# Side-chain swaps in a minibinder against a phage SprT-like protein

The surface covered by the binder was mostly helical and hydrophobic, with aromatic and aliphatic side chains in the middle and charged residues, a short strand and loops around the rim. It belonged to an SprT-like protein from an uncultured Caudovirales phage, and the sequence used may be a single domain. The 86-residue binder lay against it with three helices. All structures and binding effects here were computed, and none was measured.

Target sequence: MKTNTKPLIPRLIRVGNKRYSVEVIEALLDKQQLGRIQYGEQRIQIGMRNGVTNRKRSAADVRDSFWHELVHAILYDMGRHNLNRDEAFVLAFASRLSTAIDSARF

Starting binder: DSKETKKALKELAKVVIQQLGFDAEEAKSFKEYFKKLFAEDDGPLTPEQEEFVEEFFDALIEVAEEEDDDEEWEEDDDEEEEEEEE

The two are predicted to dock like this:
């Protein structure tokens, strides 16, 4: 059921030689966004609510958004800008990664 | 250099290993599980996408193996928070 380790979204994470702040906040300024990355500010923001529906998001949804923004940060740092603009791929990769992390058991 | 571009990817892999606590054998099993999930739901990858996915899992396995060899590095960071001034 629960693991001994409780995965938490970190407040600070290293990406290459940079450090990104990670904030989970009530809602983003752009209400159509669930997560936001600002490469110049090295900041990731994840909304606790869907700004369009104003519904509280599940913890799994919030973690999914964290992985999504982190993948963008990684691809940006690697200079893989074609992949970073491929939103369908980033969404799929991050979603399957988040699901696999949350569900992997032996 | 490809080594420099892999540095960020290795950081992603470290976060994943920290969440899961996998050794190298578990990381290999995780790779097969992930690829099966992805293939079933999202279809074939482009060559560029596949290259990234393979690079990620290479990094994941490397990090899992390095954790076995360099385990003392992560433990010191946690202990330092306990020793700071009150």
């Amino acid at each position: 059921m629960k693991t001994n380790t409780k995965p938490l979204i970190p407040r600070l994470i290293r990406v290459g030689n940079k450090r990104y702040s990670v904030e989970v906040i009530e809602a983003l300024l752009d209400k159509q966004q669930l997560g936001r990355i600002q490469y110049g500010e090295q900041r990731i923001q994840i909304g606790m609510r869907n700004g369009v529906t104003n519904r509280k998001r599940s913890a799994a949804d919030v973690r999914d958004s964290f992985w999504h923004e982190l993948v963008h940060a990684i691809l940006y740092d690697m200079g893989r800008h074609n992949l970073n603009r491929d939103e369908a791929f980033v969404l799929a990769f991050a979603s399957r990664l988040s699901t696999a992390i949350d569900s992997a058991r032996f | 250099d490809s080594k420099e571009t892999k540095k960020a990817l290795k950081e992603l892999a470290k976060v994943v290993i920290q969440q899961l606590g996998f050794d190298a054998e578990e990381a290999k099993s995780f790779k097969e599980y992930f690829k099966k999930l992805f293939a079933e739901d999202d279809g074939p990858l482009t060559p560029e996408q596949e290259e990234f996915v393979e690079e990620f899992f290479d990094a994941l396995i490397e990090v899992a193996e390095e954790e076995d060899d360099d385990e003392e590095w992560e433990e010191d960071d946690d202990e330092e928070e306990e020793e700071e001034e009150e």

Each trial made two swaps in the binder and was compared with the baseline, the best design up to that point.

## Trial 1

Scoring of Asp42→Gly/Val53→Ile against the target placed its predicted binding level with the baseline. At the end of helix 2, glycine gave up the aspartate's salt bridge to target Arg96 and its contact with Ala92. In helix 3, isoleucine met target Phe89 and Phe93 just as valine had. The salt bridge seemed dispensable here, although the larger isoleucine could have masked a cost.

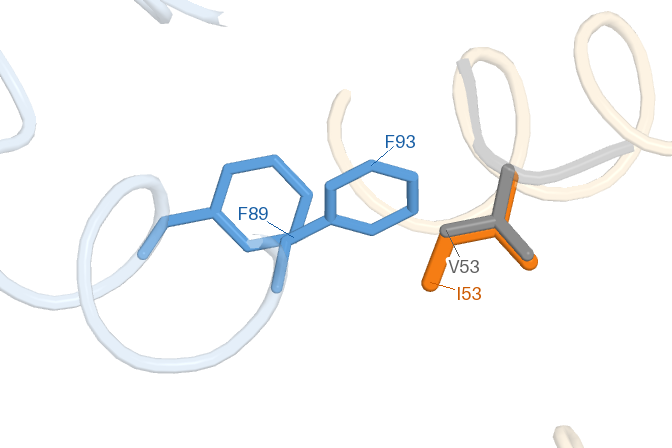
Val53→Ile beside target Phe89 and Phe93, with the old side chain gray, the new one orange and target residues blue. Only one of the repeated predictions is pictured each time, with dashes for its possible hydrogen bonds; the text follows the consensus of the predictions, so the two can differ.

## Trial 2

Phe30→Val/Asp41→Phe, both in helix 2, was likely a wash for predicted binding. Valine kept target Ala100 and Ile101 but no longer reached Leu97 or Ala104. Phe41 lay against target Arg96 without the former salt bridge. Meanwhile, binder Phe22 picked up target Ile101 and binder Phe57 picked up Leu97, so other rings may have covered for the missing one.

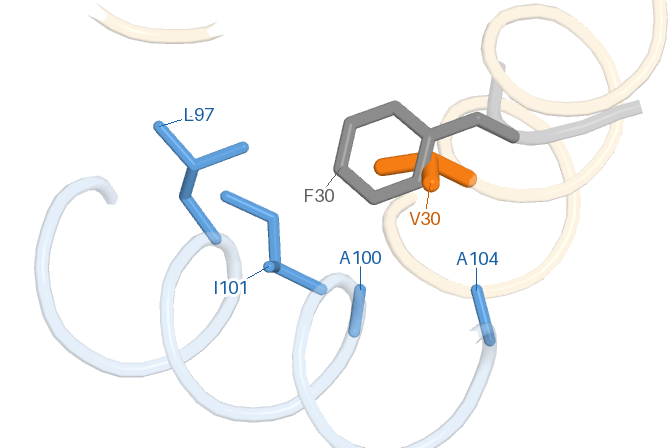
Phe30→Val with target Leu97, Ala100, Ile101 and Ala104.

## Trial 3

Per the model, Glu11→Gln/Gln49→Arg probably did not alter affinity. In helix 1, Gln11 left target Arg14 for Val15 and Gly16, hydrogen-bonding to the glycine's backbone. In helix 3, Arg49 replaced a hydrogen bond to target Asp86 with a salt bridge and stayed against Phe89. Such charge pairs may gain little where water competes for both partners.

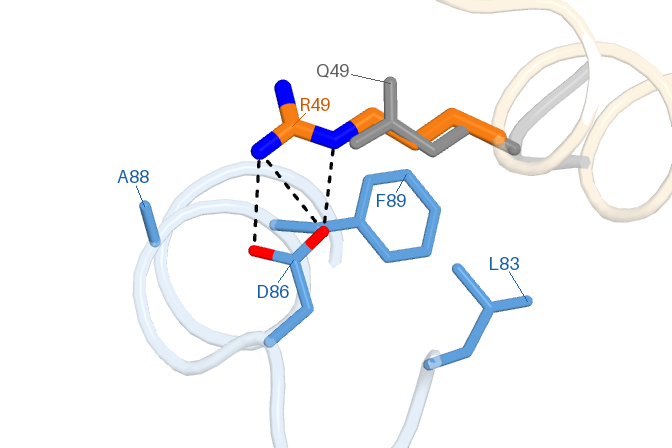
Gln49→Arg near target Leu83, Asp86, Ala88 and Phe89.

## Trial 4

The computed outcome of Phe38→His/Asp41→Tyr was no real change in binding. Phe38, in helix 2, had touched target Phe89, Ala92, Phe93 and Arg96, whereas histidine kept only Arg96. Tyr41 also rested on that arginine, without the aspartate's charge pairing. The contacts did not explain why shedding so much hydrophobic packing cost so little.

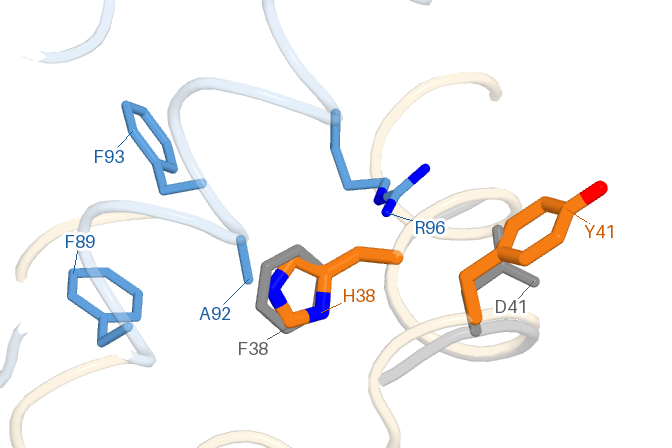
Phe38→His/Asp41→Tyr with target Phe89, Ala92, Phe93 and Arg96.

## Trial 5

Phe30→Tyr/Leu37→Phe ranked below the baseline in predicted binding, and was dropped. Tyrosine retained target Leu97 and Ala100 but lost Ile101 and Ala104. Further along helix 2, Phe37 lost the leucine's contact with target Ala100 and only grazed Arg96. Binder Val16 also came off target Ile101. Either the added hydroxyl or the bulkier residue 37 may have disturbed the fit.

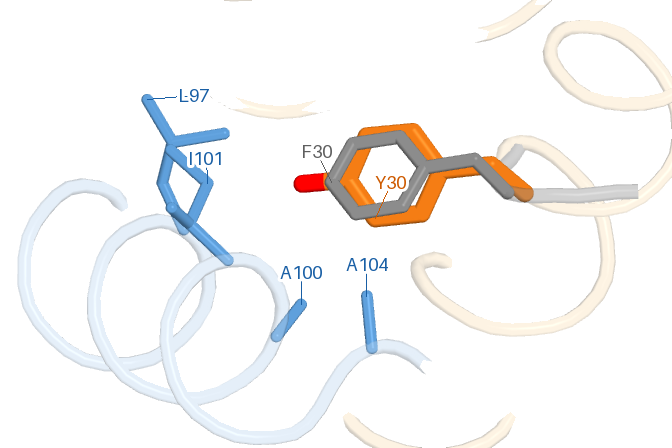
Phe30→Tyr beside target Leu97, Ala100, Ile101 and Ala104.

## Trial 6

Phe22→Val/Glu48→Ala was likely an improvement in modelled binding, and became the baseline. In the loop after helix 1, phenylalanine had only brushed target Ala104, while valine settled against Phe106. Ala48, in helix 3, largely gave up the glutamate's contact with target Leu83. Binder Leu20 gained target Phe106, binder Tyr33 gained Ala104, and binder Glu11 formed a salt bridge with Arg14. The smaller loop residue may have let the target's tail sit closer, but neither swap was tested alone.

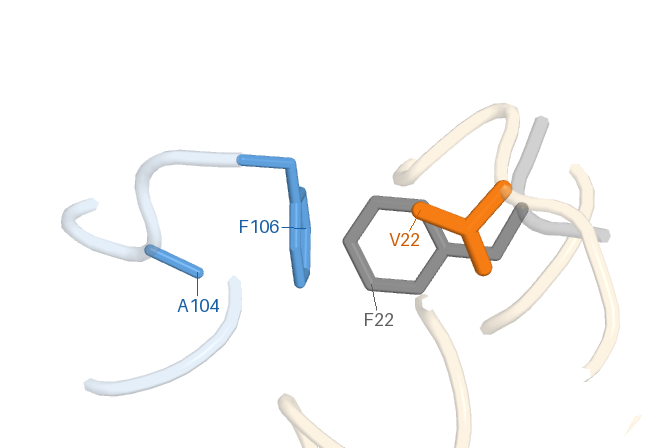
Phe22→Val near target Ala104 and Phe106.

## Trial 7

Per the model, Glu11→Ser/Glu26→Gln probably boosted affinity, and both swaps were carried forward. Serine traded the salt bridge with target Arg14 for contact with Val15 and a hydrogen bond to the Gly16 backbone. Gln26, in helix 2, stayed against target Phe106, now without a charge. The binder's own Val15 gained target Phe66 and Leu70. Glutamine had made similar contacts at position 11 in trial 3 with no net benefit, so the hydrogen bond alone was an incomplete explanation.

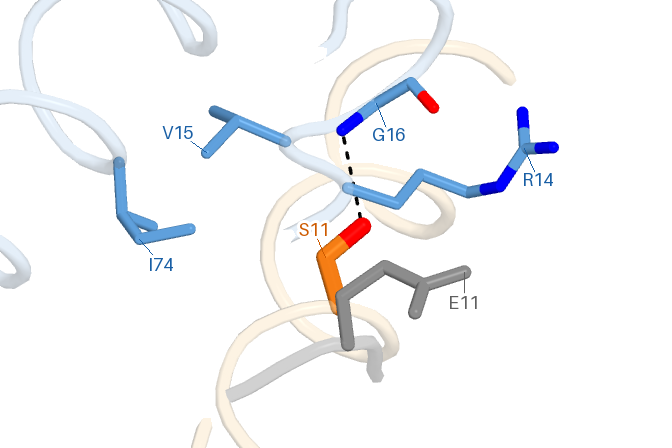
Glu11→Ser with target Arg14, Val15, Gly16 and Ile74.

## Trial 8

Gln49→Gly/Asp58→Pro brought no real change in predicted binding. Glycine lost the hydrogen bond to target Asp86 and only skimmed Leu83 and Phe89. Position 58 had no steady target contact as either residue. Both replacements tend to destabilize helices, yet helix 3 seemed to tolerate them. Together with trial 3, this suggested that the link to Asp86 mattered little.

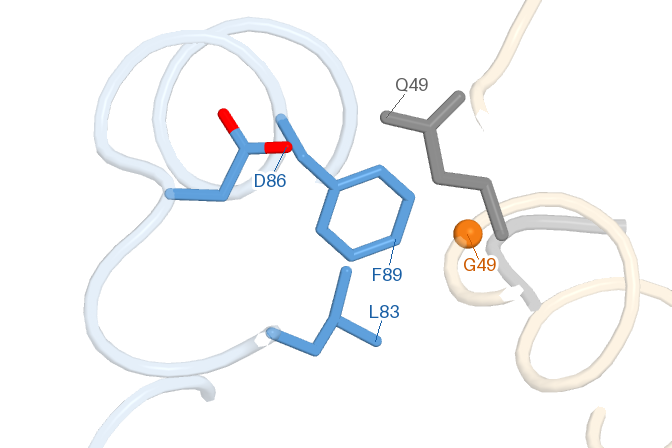
Gln49→Gly near target Leu83, Asp86 and Phe89.

## Trial 9

Scoring put Thr5→Ala/Gln19→Arg, both in helix 1, level with the baseline in predicted binding. Alanine preserved the threonine's contact with target Met78. Gln19 had touched target Trp67 and hydrogen-bonded to the Leu8 backbone. Arginine instead lay against Leu8 and Ile101, with its positive charge near target Arg63. The new packing may have offset the lost bond and the repulsion.

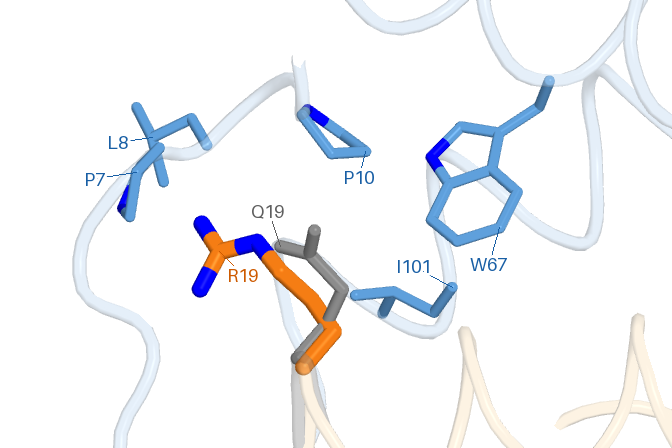
Gln19→Arg among target Pro7, Leu8, Pro10, Trp67 and Ile101.

## Trial 10

Leu12→Phe/Gly21→His was likely a wash in the calculations. The helix 1 ring kept the leucine's partners, target Trp67, Leu70 and Ile74, and added Val71, Phe93 and Leu97. Binder Val16 lost Leu97, however, and loop position 21 still made no steady contact. The groove evidently had room for a ring, which perhaps took over some space its neighbour had already filled.

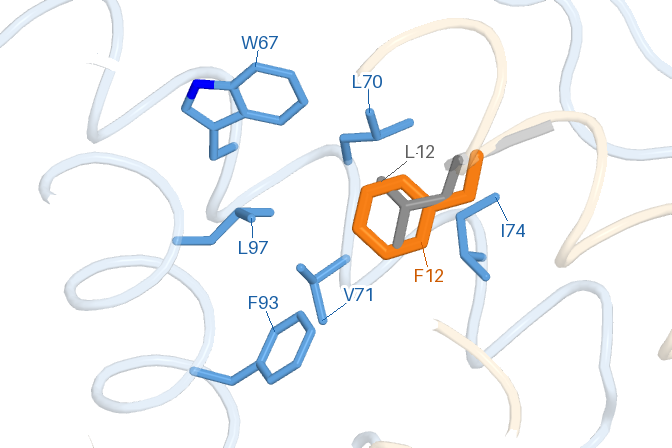
Leu12→Phe with target Trp67, Leu70, Val71, Ile74, Phe93 and Leu97.

## Trial 11

Per the model, Lys7→Arg/Asp41→Gln probably raised affinity, and it became the baseline. Arg7, in helix 1, stayed against target Gly16 and Asn17 but lacked the lysine's hydrogen bond to Asn17. Gln41 kept contact with target Arg96 without a salt bridge, and binder Asp42 gained target Ala92. These small changes did not clearly explain the gain, though one acid beside Arg96 may have been enough.

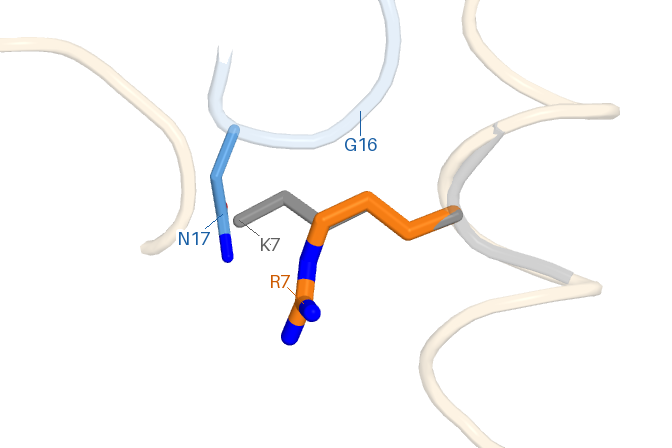
Lys7→Arg beside target Gly16 and Asn17.

## Trial 12

The predicted outcome of Gln41→Asp/Ile61→Glu was a loss of binding, so the baseline stood. Restoring Asp41 restored its salt bridge to target Arg96, but binder Asp42 lost packing against Ala92 and Arg96. The adjacent acids may have competed for the arginine. Position 61 had no steady target contact, but a charge replacing isoleucine could have unsettled helix 3, so the reversal could not take sole blame.

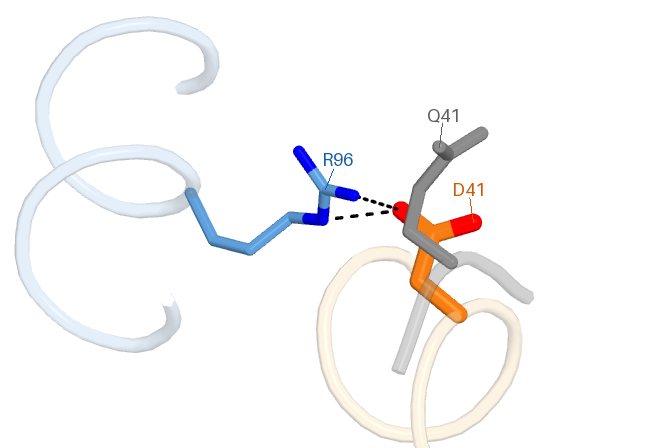
Gln41→Asp beside target Arg96.

## Trial 13

Tyr33→Arg/Phe34→Val fell below the baseline in computed binding. Arginine kept the tyrosine's contact with target Ala100 and its hydrogen bond to Ser103, but lost Ala104. Phe34 had lain across target Phe93, Arg96 and Leu97, whereas valine scarcely reached Arg96 and Ala100. Binder Phe30 also lost target Ala104 and Phe106. Removing both rings from helix 2 probably left this face underfilled.

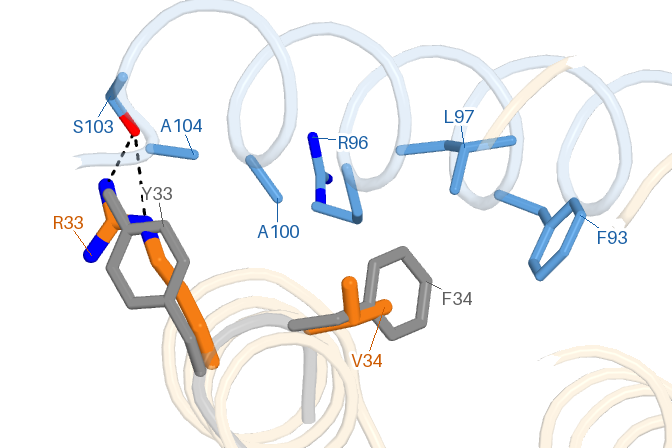
Tyr33→Arg/Phe34→Val with target Phe93, Arg96, Leu97, Ala100, Ser103 and Ala104.

## Trial 14

Gln19→Tyr/Phe30→Met was likely a large setback for predicted binding. Tyr19 kept target Trp67 and the hydrogen bond to the Leu8 backbone, added another to the Ile9 backbone, and exchanged Pro7 for packing on Leu8 and Ile101. Met30 lost target Leu97 and Ala104, while binder Tyr33 and Leu37 came off Ala104 and Ala100, respectively. A looser helix 2 was a plausible cause, though the tyrosine could also have contributed.

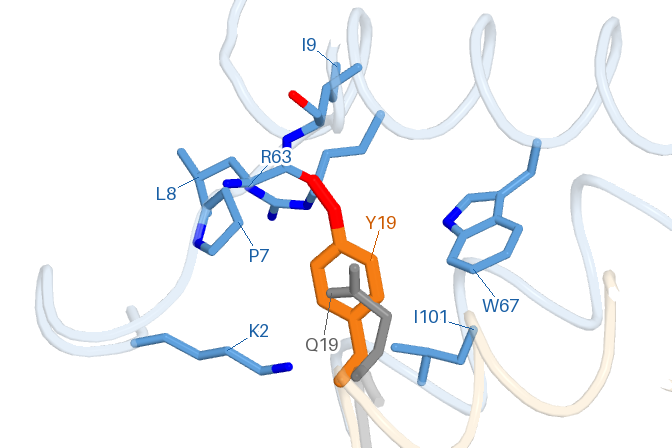
Gln19→Tyr among target Lys2, Pro7, Leu8, Ile9, Arg63, Trp67 and Ile101.

## Trial 15

Per the model, Leu20→Glu/Glu75→Asp probably lowered affinity sharply. At the end of helix 1, leucine had rested on target Ile101. Glutamate formed salt bridges with target Arg63 and Arg105, but its charge sat against Trp67 and Ile101 and near Asp102. Binder Val15, Val16 and Gln19 lost target Leu70, Leu97 and Trp67, respectively. Loop position 75 gave up only a faint touch on target Arg14, so the charge at position 20 was the likelier culprit.

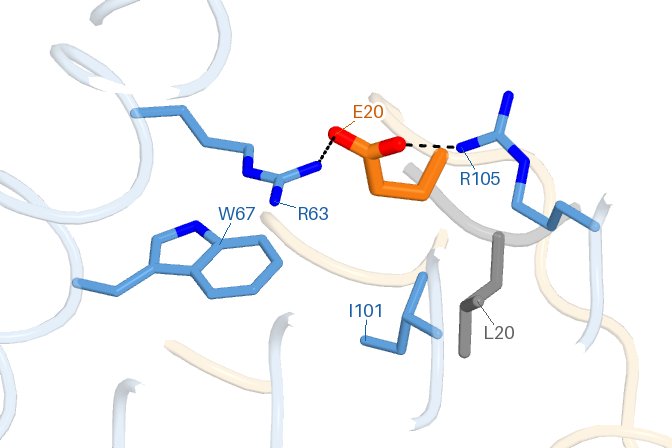
Leu20→Glu with target Arg63, Trp67, Ile101 and Arg105, with the old binder laid onto the new pose.

## Trial 16

The computed outcome of Phe30→Leu/Asp76→Val was weaker binding. Leucine held target Ala100 and Phe106 but lost Leu97, Ile101 and Ala104. Position 76, in the binder's acidic tail, made no steady contact either way, which pointed toward position 30. Valine had been tolerated there in trial 2, but that design still had Phe22, which may have compensated.

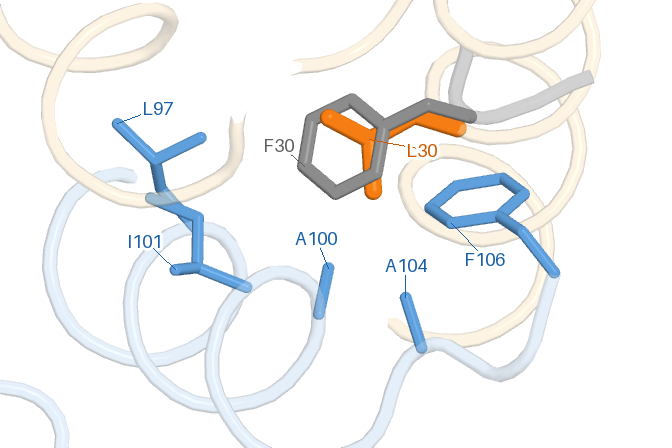
Phe30→Leu with target Leu97, Ala100, Ile101, Ala104 and Phe106.

## Trial 17

Scoring placed Phe34→Trp/Phe52→His far below the baseline in predicted binding. The variant could not be placed on the target with confidence, so its contacts were unknown. Phe34 had covered target Phe93, Arg96 and Leu97, and Phe52, in helix 3, had sat among Leu75, Met78, Leu83, Phe89 and Phe93. Crowding by tryptophan, a polar histidine in a hydrophobic pocket, or both could have been responsible.

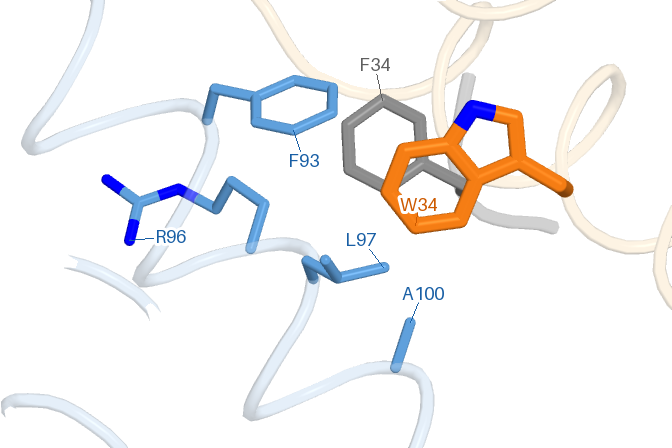
Phe34→Trp near target Phe93, Arg96, Leu97 and Ala100, with the variant laid onto the earlier design's pose.

## Trial 18

Ala8→Val/Glu55→Asp was likely a wash for modelled binding. In helix 1, valine added target Ile74 and Met78 to the alanine's contact with Asp77, while binder Thr5 lost Met78 and binder Arg7 lost Gly16. In helix 3, the shorter Asp55 no longer formed a salt bridge with target Arg80. The gains and losses may have cancelled.

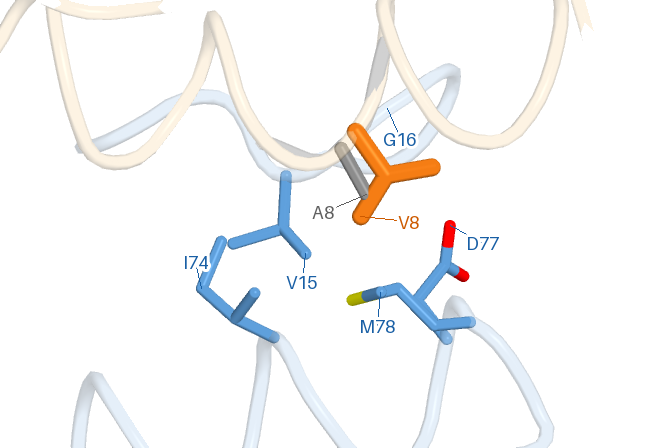
Ala8→Val with target Val15, Gly16, Ile74, Asp77 and Met78.

## Trial 19

Per the model, Phe30→His/Glu75→Lys probably cut affinity greatly. Histidine retained only target Phe106, leaving Leu97, Ala100, Ile101 and Ala104, and binder Tyr33 lost Ala104 too. Lys75 made no steady contact where glutamate had grazed target Arg14. The smaller, polar ring probably suited this hydrophobic patch poorly, although the charge reversal was not tested separately.

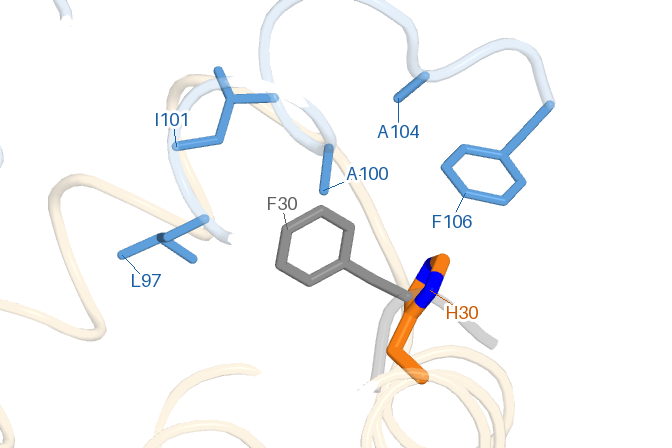
Phe30→His with target Leu97, Ala100, Ile101, Ala104 and Phe106.

## The final design

The best design came from trial 11 and carried Lys7→Arg/Glu11→Ser/Phe22→Val/Glu26→Gln/Asp41→Gln/Glu48→Ala. Its predicted binding was far better than that of the starting design, and its interface was modelled with confidence.

Final binder: DSKETKRALKSLAKVVIQQLGVDAEQAKSFKEYFKKLFAEQDGPLTPAQEEFVEEFFDALIEVAEEEDDDEEWEEDDDEEEEEEEE

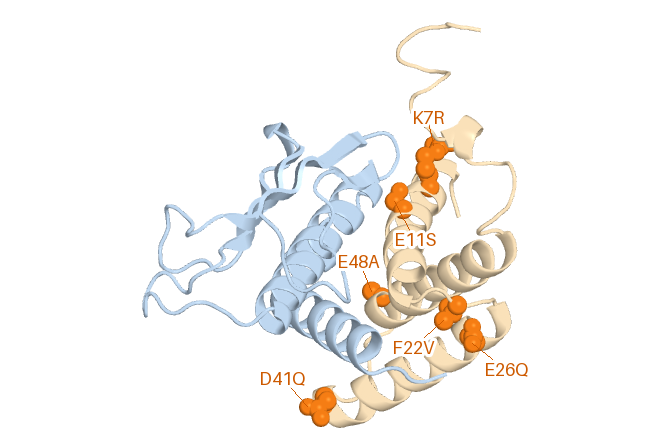
The final complex, with the target pale blue, the binder pale orange and side chains that differ from the start as orange spheres.

## What this target wants from a binder

The predictions favored hydrophobic cover from all three helices. Binder Leu12, Val15, Val16 and Leu20 covered the patch around target Trp67, Leu70, Ile74 and Ile101, and position 12 also accepted phenylalanine. Binder Phe30, Tyr33 and Phe34 covered the stretch from target Phe93 to Phe106, while binder Phe52, Val53 and Phe56 gathered around target Phe93. Phenylalanine was the safest choice at binder positions 30, 34 and 52, whereas position 38 tolerated histidine.

At the rim, the favored designs had small residues at binder positions 11, 22 and 48, neutral glutamine at 26 and 41, and arginine at 7. These arrived in pairs, so their individual contributions remained uncertain. Salt bridges to target Arg14, Arg80, Asp86 and Arg96 could be lost or added without a consistent predicted effect.

The predictions argued against a charge at binder position 20, polar rings at 30 or 52, a smaller or bulkier residue at 34, and shrinking position 30 once Phe22 was gone. Overall, they favored preserving the hydrophobic fit over adding charge pairs or hydrogen bonds.